A minibinder against a GIY-YIG nuclease family protein

An isoleucine on one of the target's strands sat at the centre of this site, offering its backbone to a binder strand and its side chain to a binder helix. The target was a GIY-YIG nuclease family protein from the Bacteroidota/Chlorobiota group, possibly a single domain of it, and the binder had 92 residues. All structures and binding outcomes here were computed, and none was measured at the bench.

Target: MGYDIYQIYFYLREDVEVFIPRFNRILCRKGLYVYTGSGGKNVLSRISRHIRKNKKMHWHIDYLLPFGKVVLIKIIRNLPERNECLINLETFRKFNGHFPIFGFGSSDCRTCPSHLIKIT

Starting binder: QSDEEYDKIVDKVLKQMKKNLKEVDKIKKKKGKADKRFVLIFKFIYDDDNIVKVKPIYYSSDDDEEVDYIDEEELDEIAFKYYKKLFDDDEQ

Co-folded model of the target and the binder:
Amino acid sequence: MGYDIYQIYFYLREDVEVFIPRFNRILCRKGLYVYTGSGGKNVLSRISRHIRKNKKMHWHIDYLLPFGKVVLIKIIRNLPERNECLINLETFRKFNGHFPIFGFGSSDCRTCPSHLIKIT
Amino acid sequence: QSDEEYDKIVDKVLKQMKKNLKEVDKIKKKKGKADKRFVLIFKFIYDDDNIVKVKPIYYSSDDDEEVDYIDEEELDEIAFKYYKKLFDDDEQ
């Protein structure tokens, strides 16, 4: 019995303006991004909702990802604790990245400015 | 590629990812490691703007001689290299 965490690496081929509720209109620069999320009851089901075009919008990433191309999906399976915030921060430090949108995908997290990281 | 065609490809991709997850779970169970964490990576391969294939890459934090081992730094470098490949700079 354990927890699943996933990361979606995706790129934006060009700068895009997206409307995301609560953030309004956001300019996202072209480049490589990593989104870190919790798998919940079924990690593949949640990943499916993010990457499909025809979907109900529920998470912040759902509004942005249709403009990008998924490069790589990483699944960390059977964690003893739900460590998505720690994994997100480790990724941020590894790539010396930045947080393009404060509060993005991090409503349950007290330590991360954002669960979306821009690497390049 | 229409949204419907894209979503059908996504469905096939997720079915393959599900098979790969089950495969790794079986291997870990056989080795008495069913409750240990592991990392599974899926690389998306495109031809132009269309998904062609999703390739599973597996690694474990444990030293397992029977499994291809790729550390997280190599995986992140692969993602970066693949990102560069998808940036098509062919002149128009």

That isoleucine was the target's Ile73. The binder's first strand paired with the target's Val71 to Arg77. Its first helix lay against the target's Leu44 to Asn54, and its second covered the target's Tyr9, Tyr11 and Leu32. Each design below made one replacement in the current lead, initially the starting binder.

1. As a result of Phe80→Tyr, in the second helix, predicted affinity was neither gained nor lost. Phenylalanine had only grazed the target's Thr120, and tyrosine found no lasting partner for its added hydroxyl. The starting binder remained the lead.

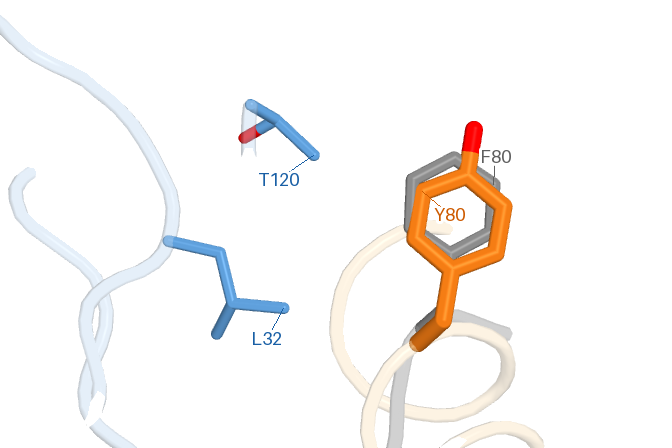
Phe80→Tyr near the target's Leu32 and Thr120, with the old side chain gray, the new one orange and target residues blue. In every panel, a dashed line is a polar contact in that particular model; the discussion ignores those that don't recur across predictions.

2. Taken on its own, Phe87→Val appeared to favor binding in the model, and this design became the lead. Late in the second helix, phenylalanine had rested on the target's Tyr11 and Lys30; valine kept only Tyr11. The binder's Asp90 gained a hydrogen bond to that tyrosine and a salt bridge to the target's Lys69, although a bridge to the target's Lys74 disappeared elsewhere. The smaller side chain may have let the helix end settle closer.

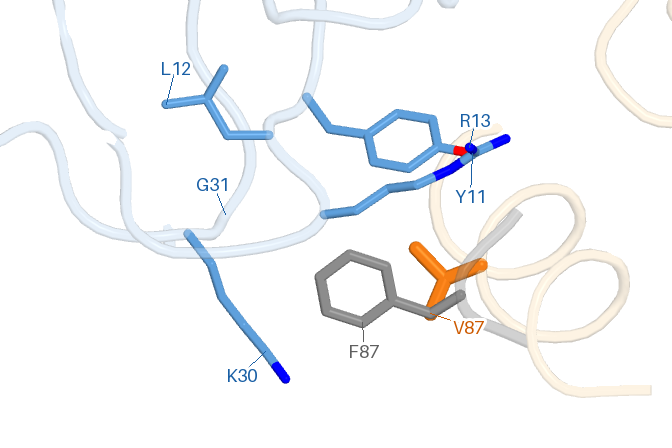
Phe87→Val with the target's Tyr11, Arg13 and Lys30.

3. With Ala34→Pro, the binder was predicted to bind about as strongly as the current lead. This loop alanine had made a backbone hydrogen bond to the target's Asn78, which proline, lacking an amide hydrogen, merely brushed. The bond seemed dispensable, and the lead was unchanged.

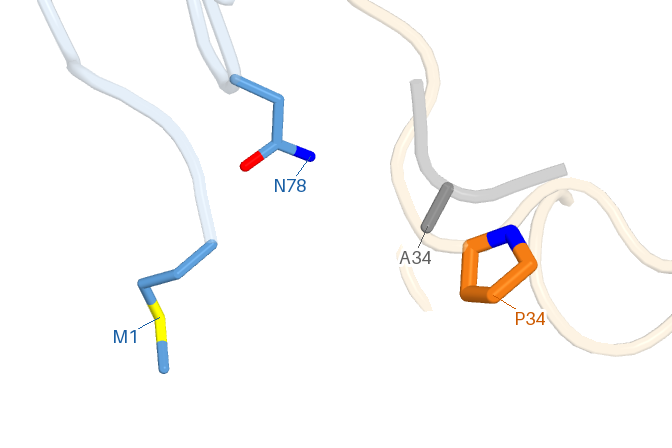
Ala34→Pro with the target's Met1 and Asn78.

4. Ala34→Leu left computed affinity essentially where it was, and was not kept. Leucine preserved the backbone bond to the target's Asn78, but its larger side chain found nothing to pack against.

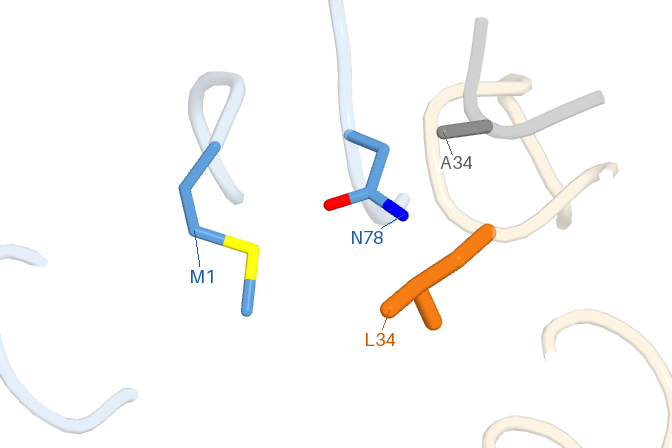
Ala34→Leu with the target's Met1 and Asn78.

5. By itself, Asp3→Glu looked neutral for predicted binding. At the start of the first helix, either acid leaned on the target's Lys53, and the extra methylene brought no salt bridge. Aspartate stayed.

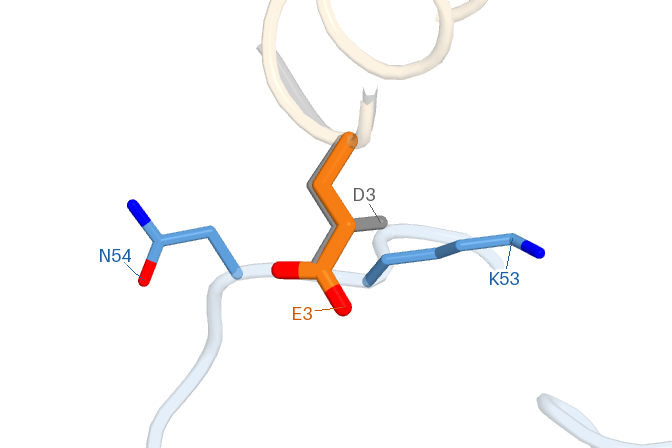
Asp3→Glu with the target's Lys53 and Asn54.

6. The design carrying Asp35→His was expected to bind much like the current lead, which stood. Both loop residues only skimmed the target's Asn78, so the charge probably had little to act on.

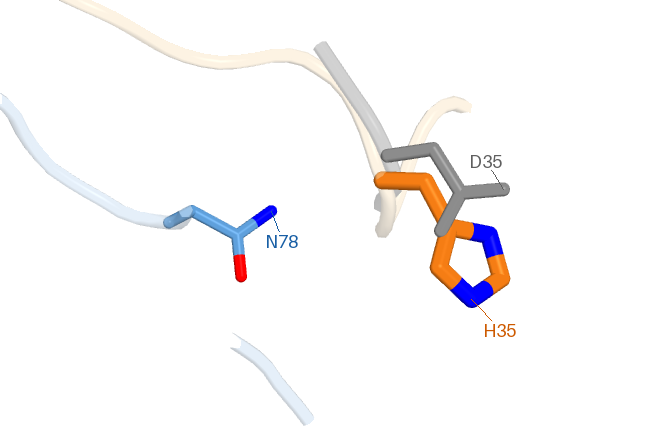
Asp35→His beside the target's Asn78.

7. Through Ala79→Val, predicted affinity was gained, and this design took the lead, retaining Val87. Alanine in the second helix had already touched the target's Tyr9 and Leu72, and valine kept the same partners. Its extra methyl groups plausibly filled the space between that ring and that leucine more snugly. Nearby, the binder's Asp76 gained packing against the target's Lys94, while its Tyr83 lost contact with the target's Val71.

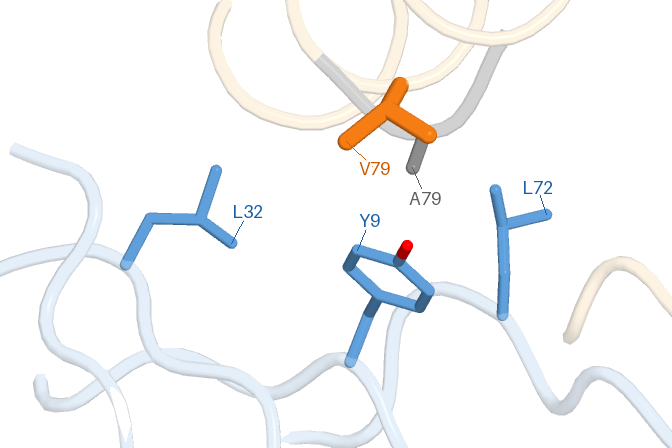
Ala79→Val with the target's Tyr9, Leu32 and Leu72.

8. Considered alone, Leu40→Ile appeared neutral for modelled binding, and was not adopted. This strand position bonded backbone to backbone with the target's Ile75, which either isomer could do.

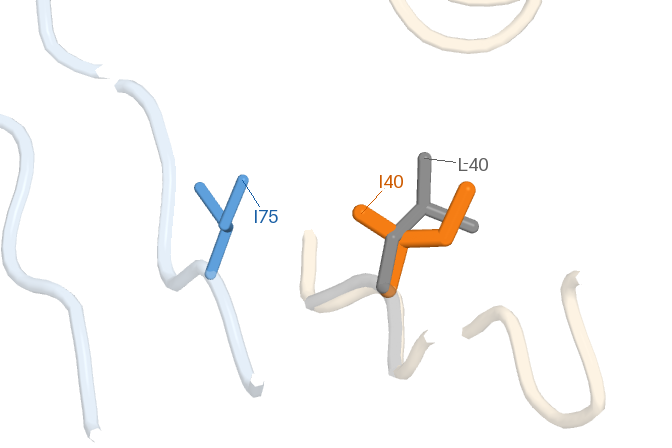
Leu40→Ile opposite the target's Ile75.

9. With Arg37→Pro, the binder was predicted to match the current lead, which was kept. In the loop before the pairing strand, arginine had lain against the target's Ile76 and Leu79, whereas proline reached only Leu79. Neither the charge nor the longer reach seemed necessary.

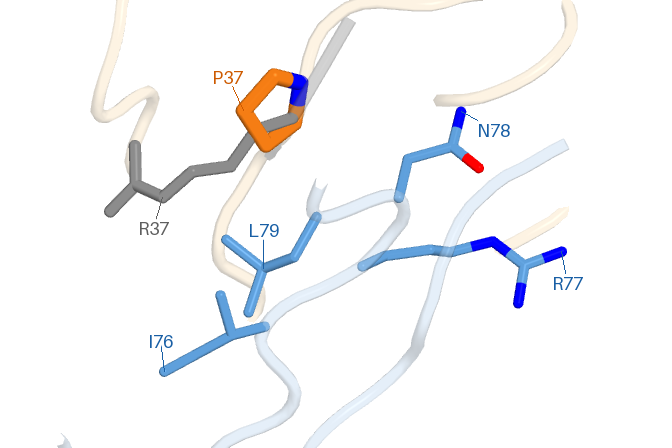
Arg37→Pro with the target's Ile76 to Leu79.

10. As a result of Tyr46→Phe, predicted affinity was lost, and the replacement was dropped. At the end of the strand, both rings packed on the target's Lys69 and Val70, but only tyrosine hydrogen-bonded to the Val70 backbone. The binder's Asp48 also lost its backbone bond to that lysine, and its Val79 left the target's Leu72. Despite some new packing elsewhere, the hydroxyl probably mattered as an anchor for this end of the strand.

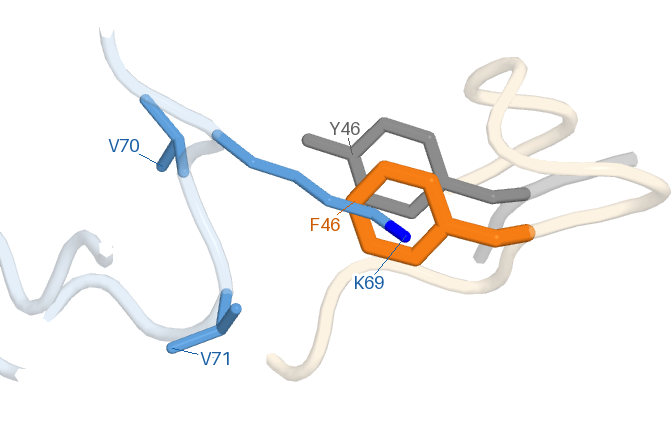
Tyr46→Phe with the target's Lys69, Val70 and Val71.

11. On its own, Arg37→Thr seemed neither to help nor to hinder computed binding. Threonine gave up the target's Ile76, kept Leu79 and added a hydrogen bond to the Asn78 backbone. As with proline, the loop tolerated the change, and the lead held.

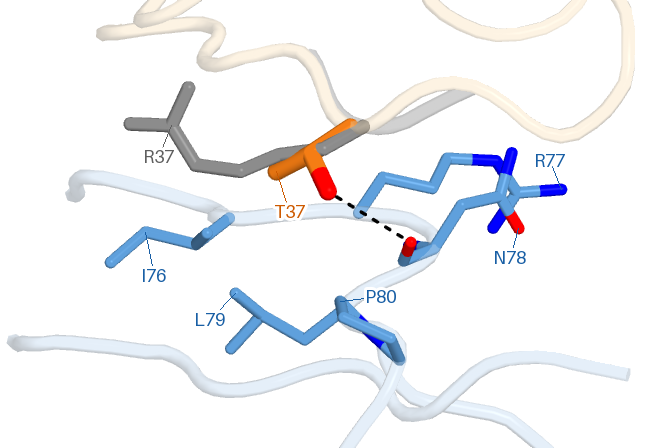
Arg37→Thr with the target's Ile76 to Pro80.

12. With Phe44→His, the binder was predicted to bind far more weakly than the current lead, and was set aside. This strand phenylalanine had nestled among the target's Ile51, Val70 and Ile73 while pairing with the Val71 backbone. Histidine lost both Ile51 and that backbone bond, and the binder's Met17 came away from Ile73. A smaller, polar ring was likely a poor fit for such a greasy pocket, unsettling the strand pairing too.

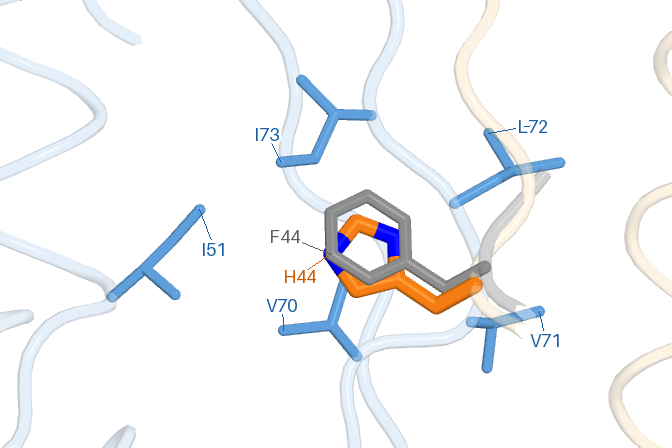
Phe44→His among the target's Ile51, Val70, Val71 and Ile73.

13. Following Tyr6→Gln, expected affinity was about the same, and the lead did not change. In the first helix, tyrosine had hydrogen-bonded to the backbone of the target's Ile51 and packed on Ile51 and Lys53; glutamine scarcely reached Lys53. The binder's Asp7 picked up that lysine, but the contacts did not really explain why so much could go at no evident cost.

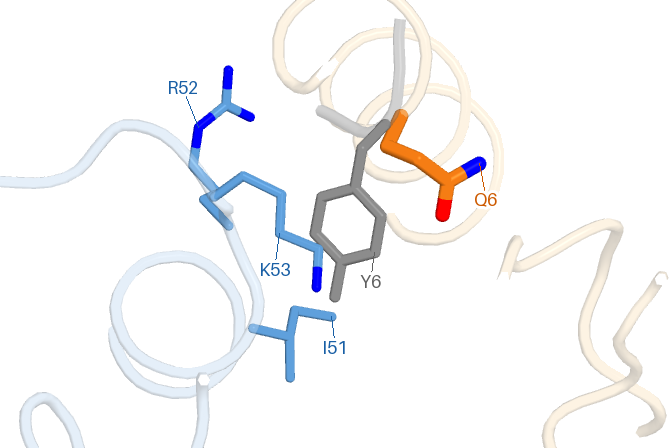
Tyr6→Gln with the target's Ile51, Arg52 and Lys53.

14. In isolation, Lys18→Leu appeared neutral for predicted binding, and lysine was retained. Both first-helix residues rested on the target's Leu44, so the aliphatic stem of lysine presumably already supplied what leucine offered.

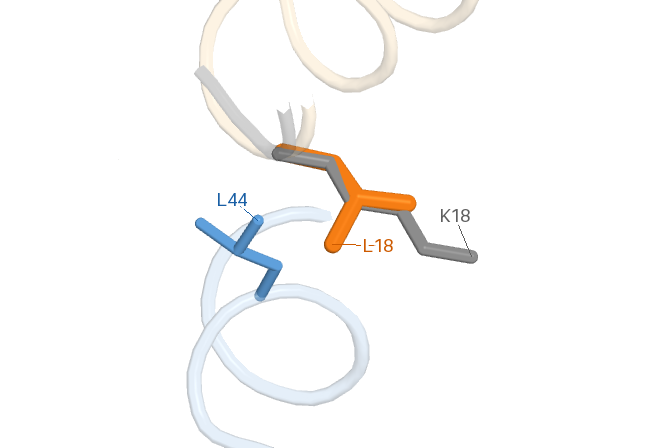
Lys18→Leu against the target's Leu44.

15. The Leu14→Thr design was modelled to bind on a par with the current lead, and did not displace it. Leucine in the first helix had packed on the target's Leu44 and Ser48. Threonine let go of Leu44 but hydrogen-bonded to Ser48, and the binder's Lys18 gained a bond to the target's Ser45. Polar contacts may have offset the lost packing.

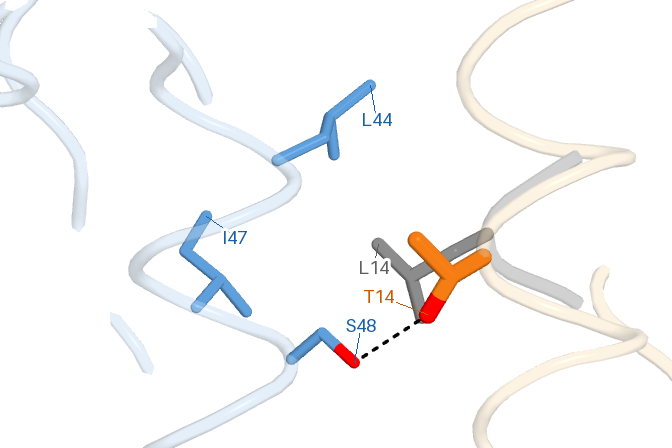
Leu14→Thr with the target's Leu44, Ile47 and Ser48.

16. Val39→Ile brought no clear gain or loss of predicted affinity, and valine stayed. Both branched side chains suited a strand and lay against the target's Lys74 and Ile76; the added carbon reached no new partner.

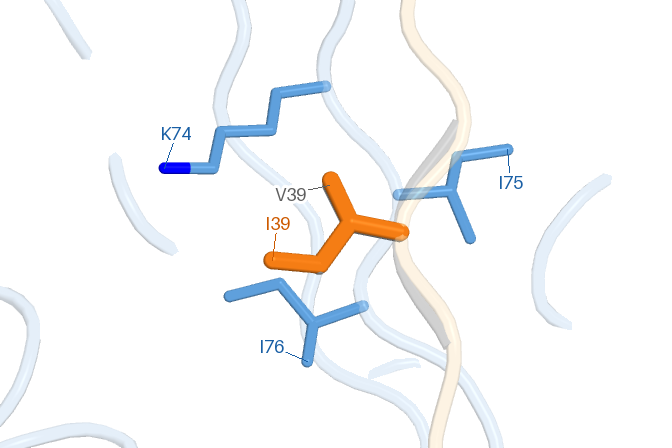
Val39→Ile with the target's Lys74, Ile75 and Ile76.

The best design overall was the seventh, carrying Phe87→Val and Ala79→Val. It was predicted to bind far better than the starting binder, with a confidently modelled interface.

Final binder: QSDEEYDKIVDKVLKQMKKNLKEVDKIKKKKGKADKRFVLIFKFIYDDDNIVKVKPIYYSSDDDEEVDYIDEEELDEIVFKYYKKLVDDDEQ

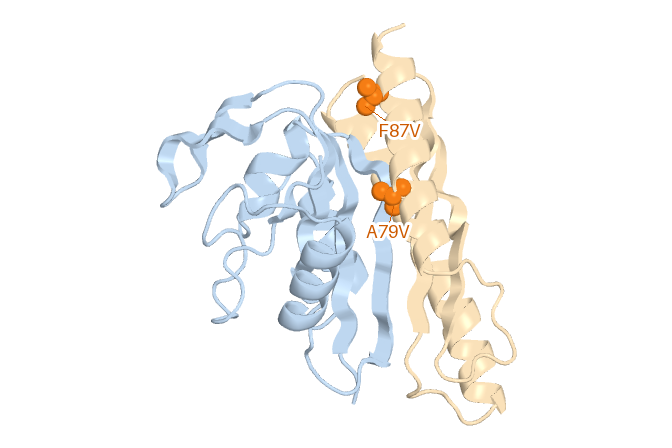
The final complex, with the target pale blue, the binder pale orange and the side chains that differ from the start as orange spheres.

For this target, the predictions favored a binder strand paired with the target's Val71 to Arg77, held by two aromatic residues. Binder position 44 called for a large nonpolar ring against the target's Ile51, Val70 and Ile73, and position 46 for a tyrosine whose hydroxyl could reach the Val70 backbone. Histidine at the former and phenylalanine at the latter were the replacements to avoid.

On the binder's second helix, the predictions preferred compact hydrophobic side chains: valine over alanine at 79, against the target's Tyr9 and Leu72, and valine over phenylalanine at 87, against its Tyr11. Binder acids at 7, 11, 25, 49, 76 and 90 met basic target residues in the final model, though none was tested by replacement. The binder's loop positions 34, 35 and 37, and the positions tried along its first helix, tolerated change but offered no predicted gain.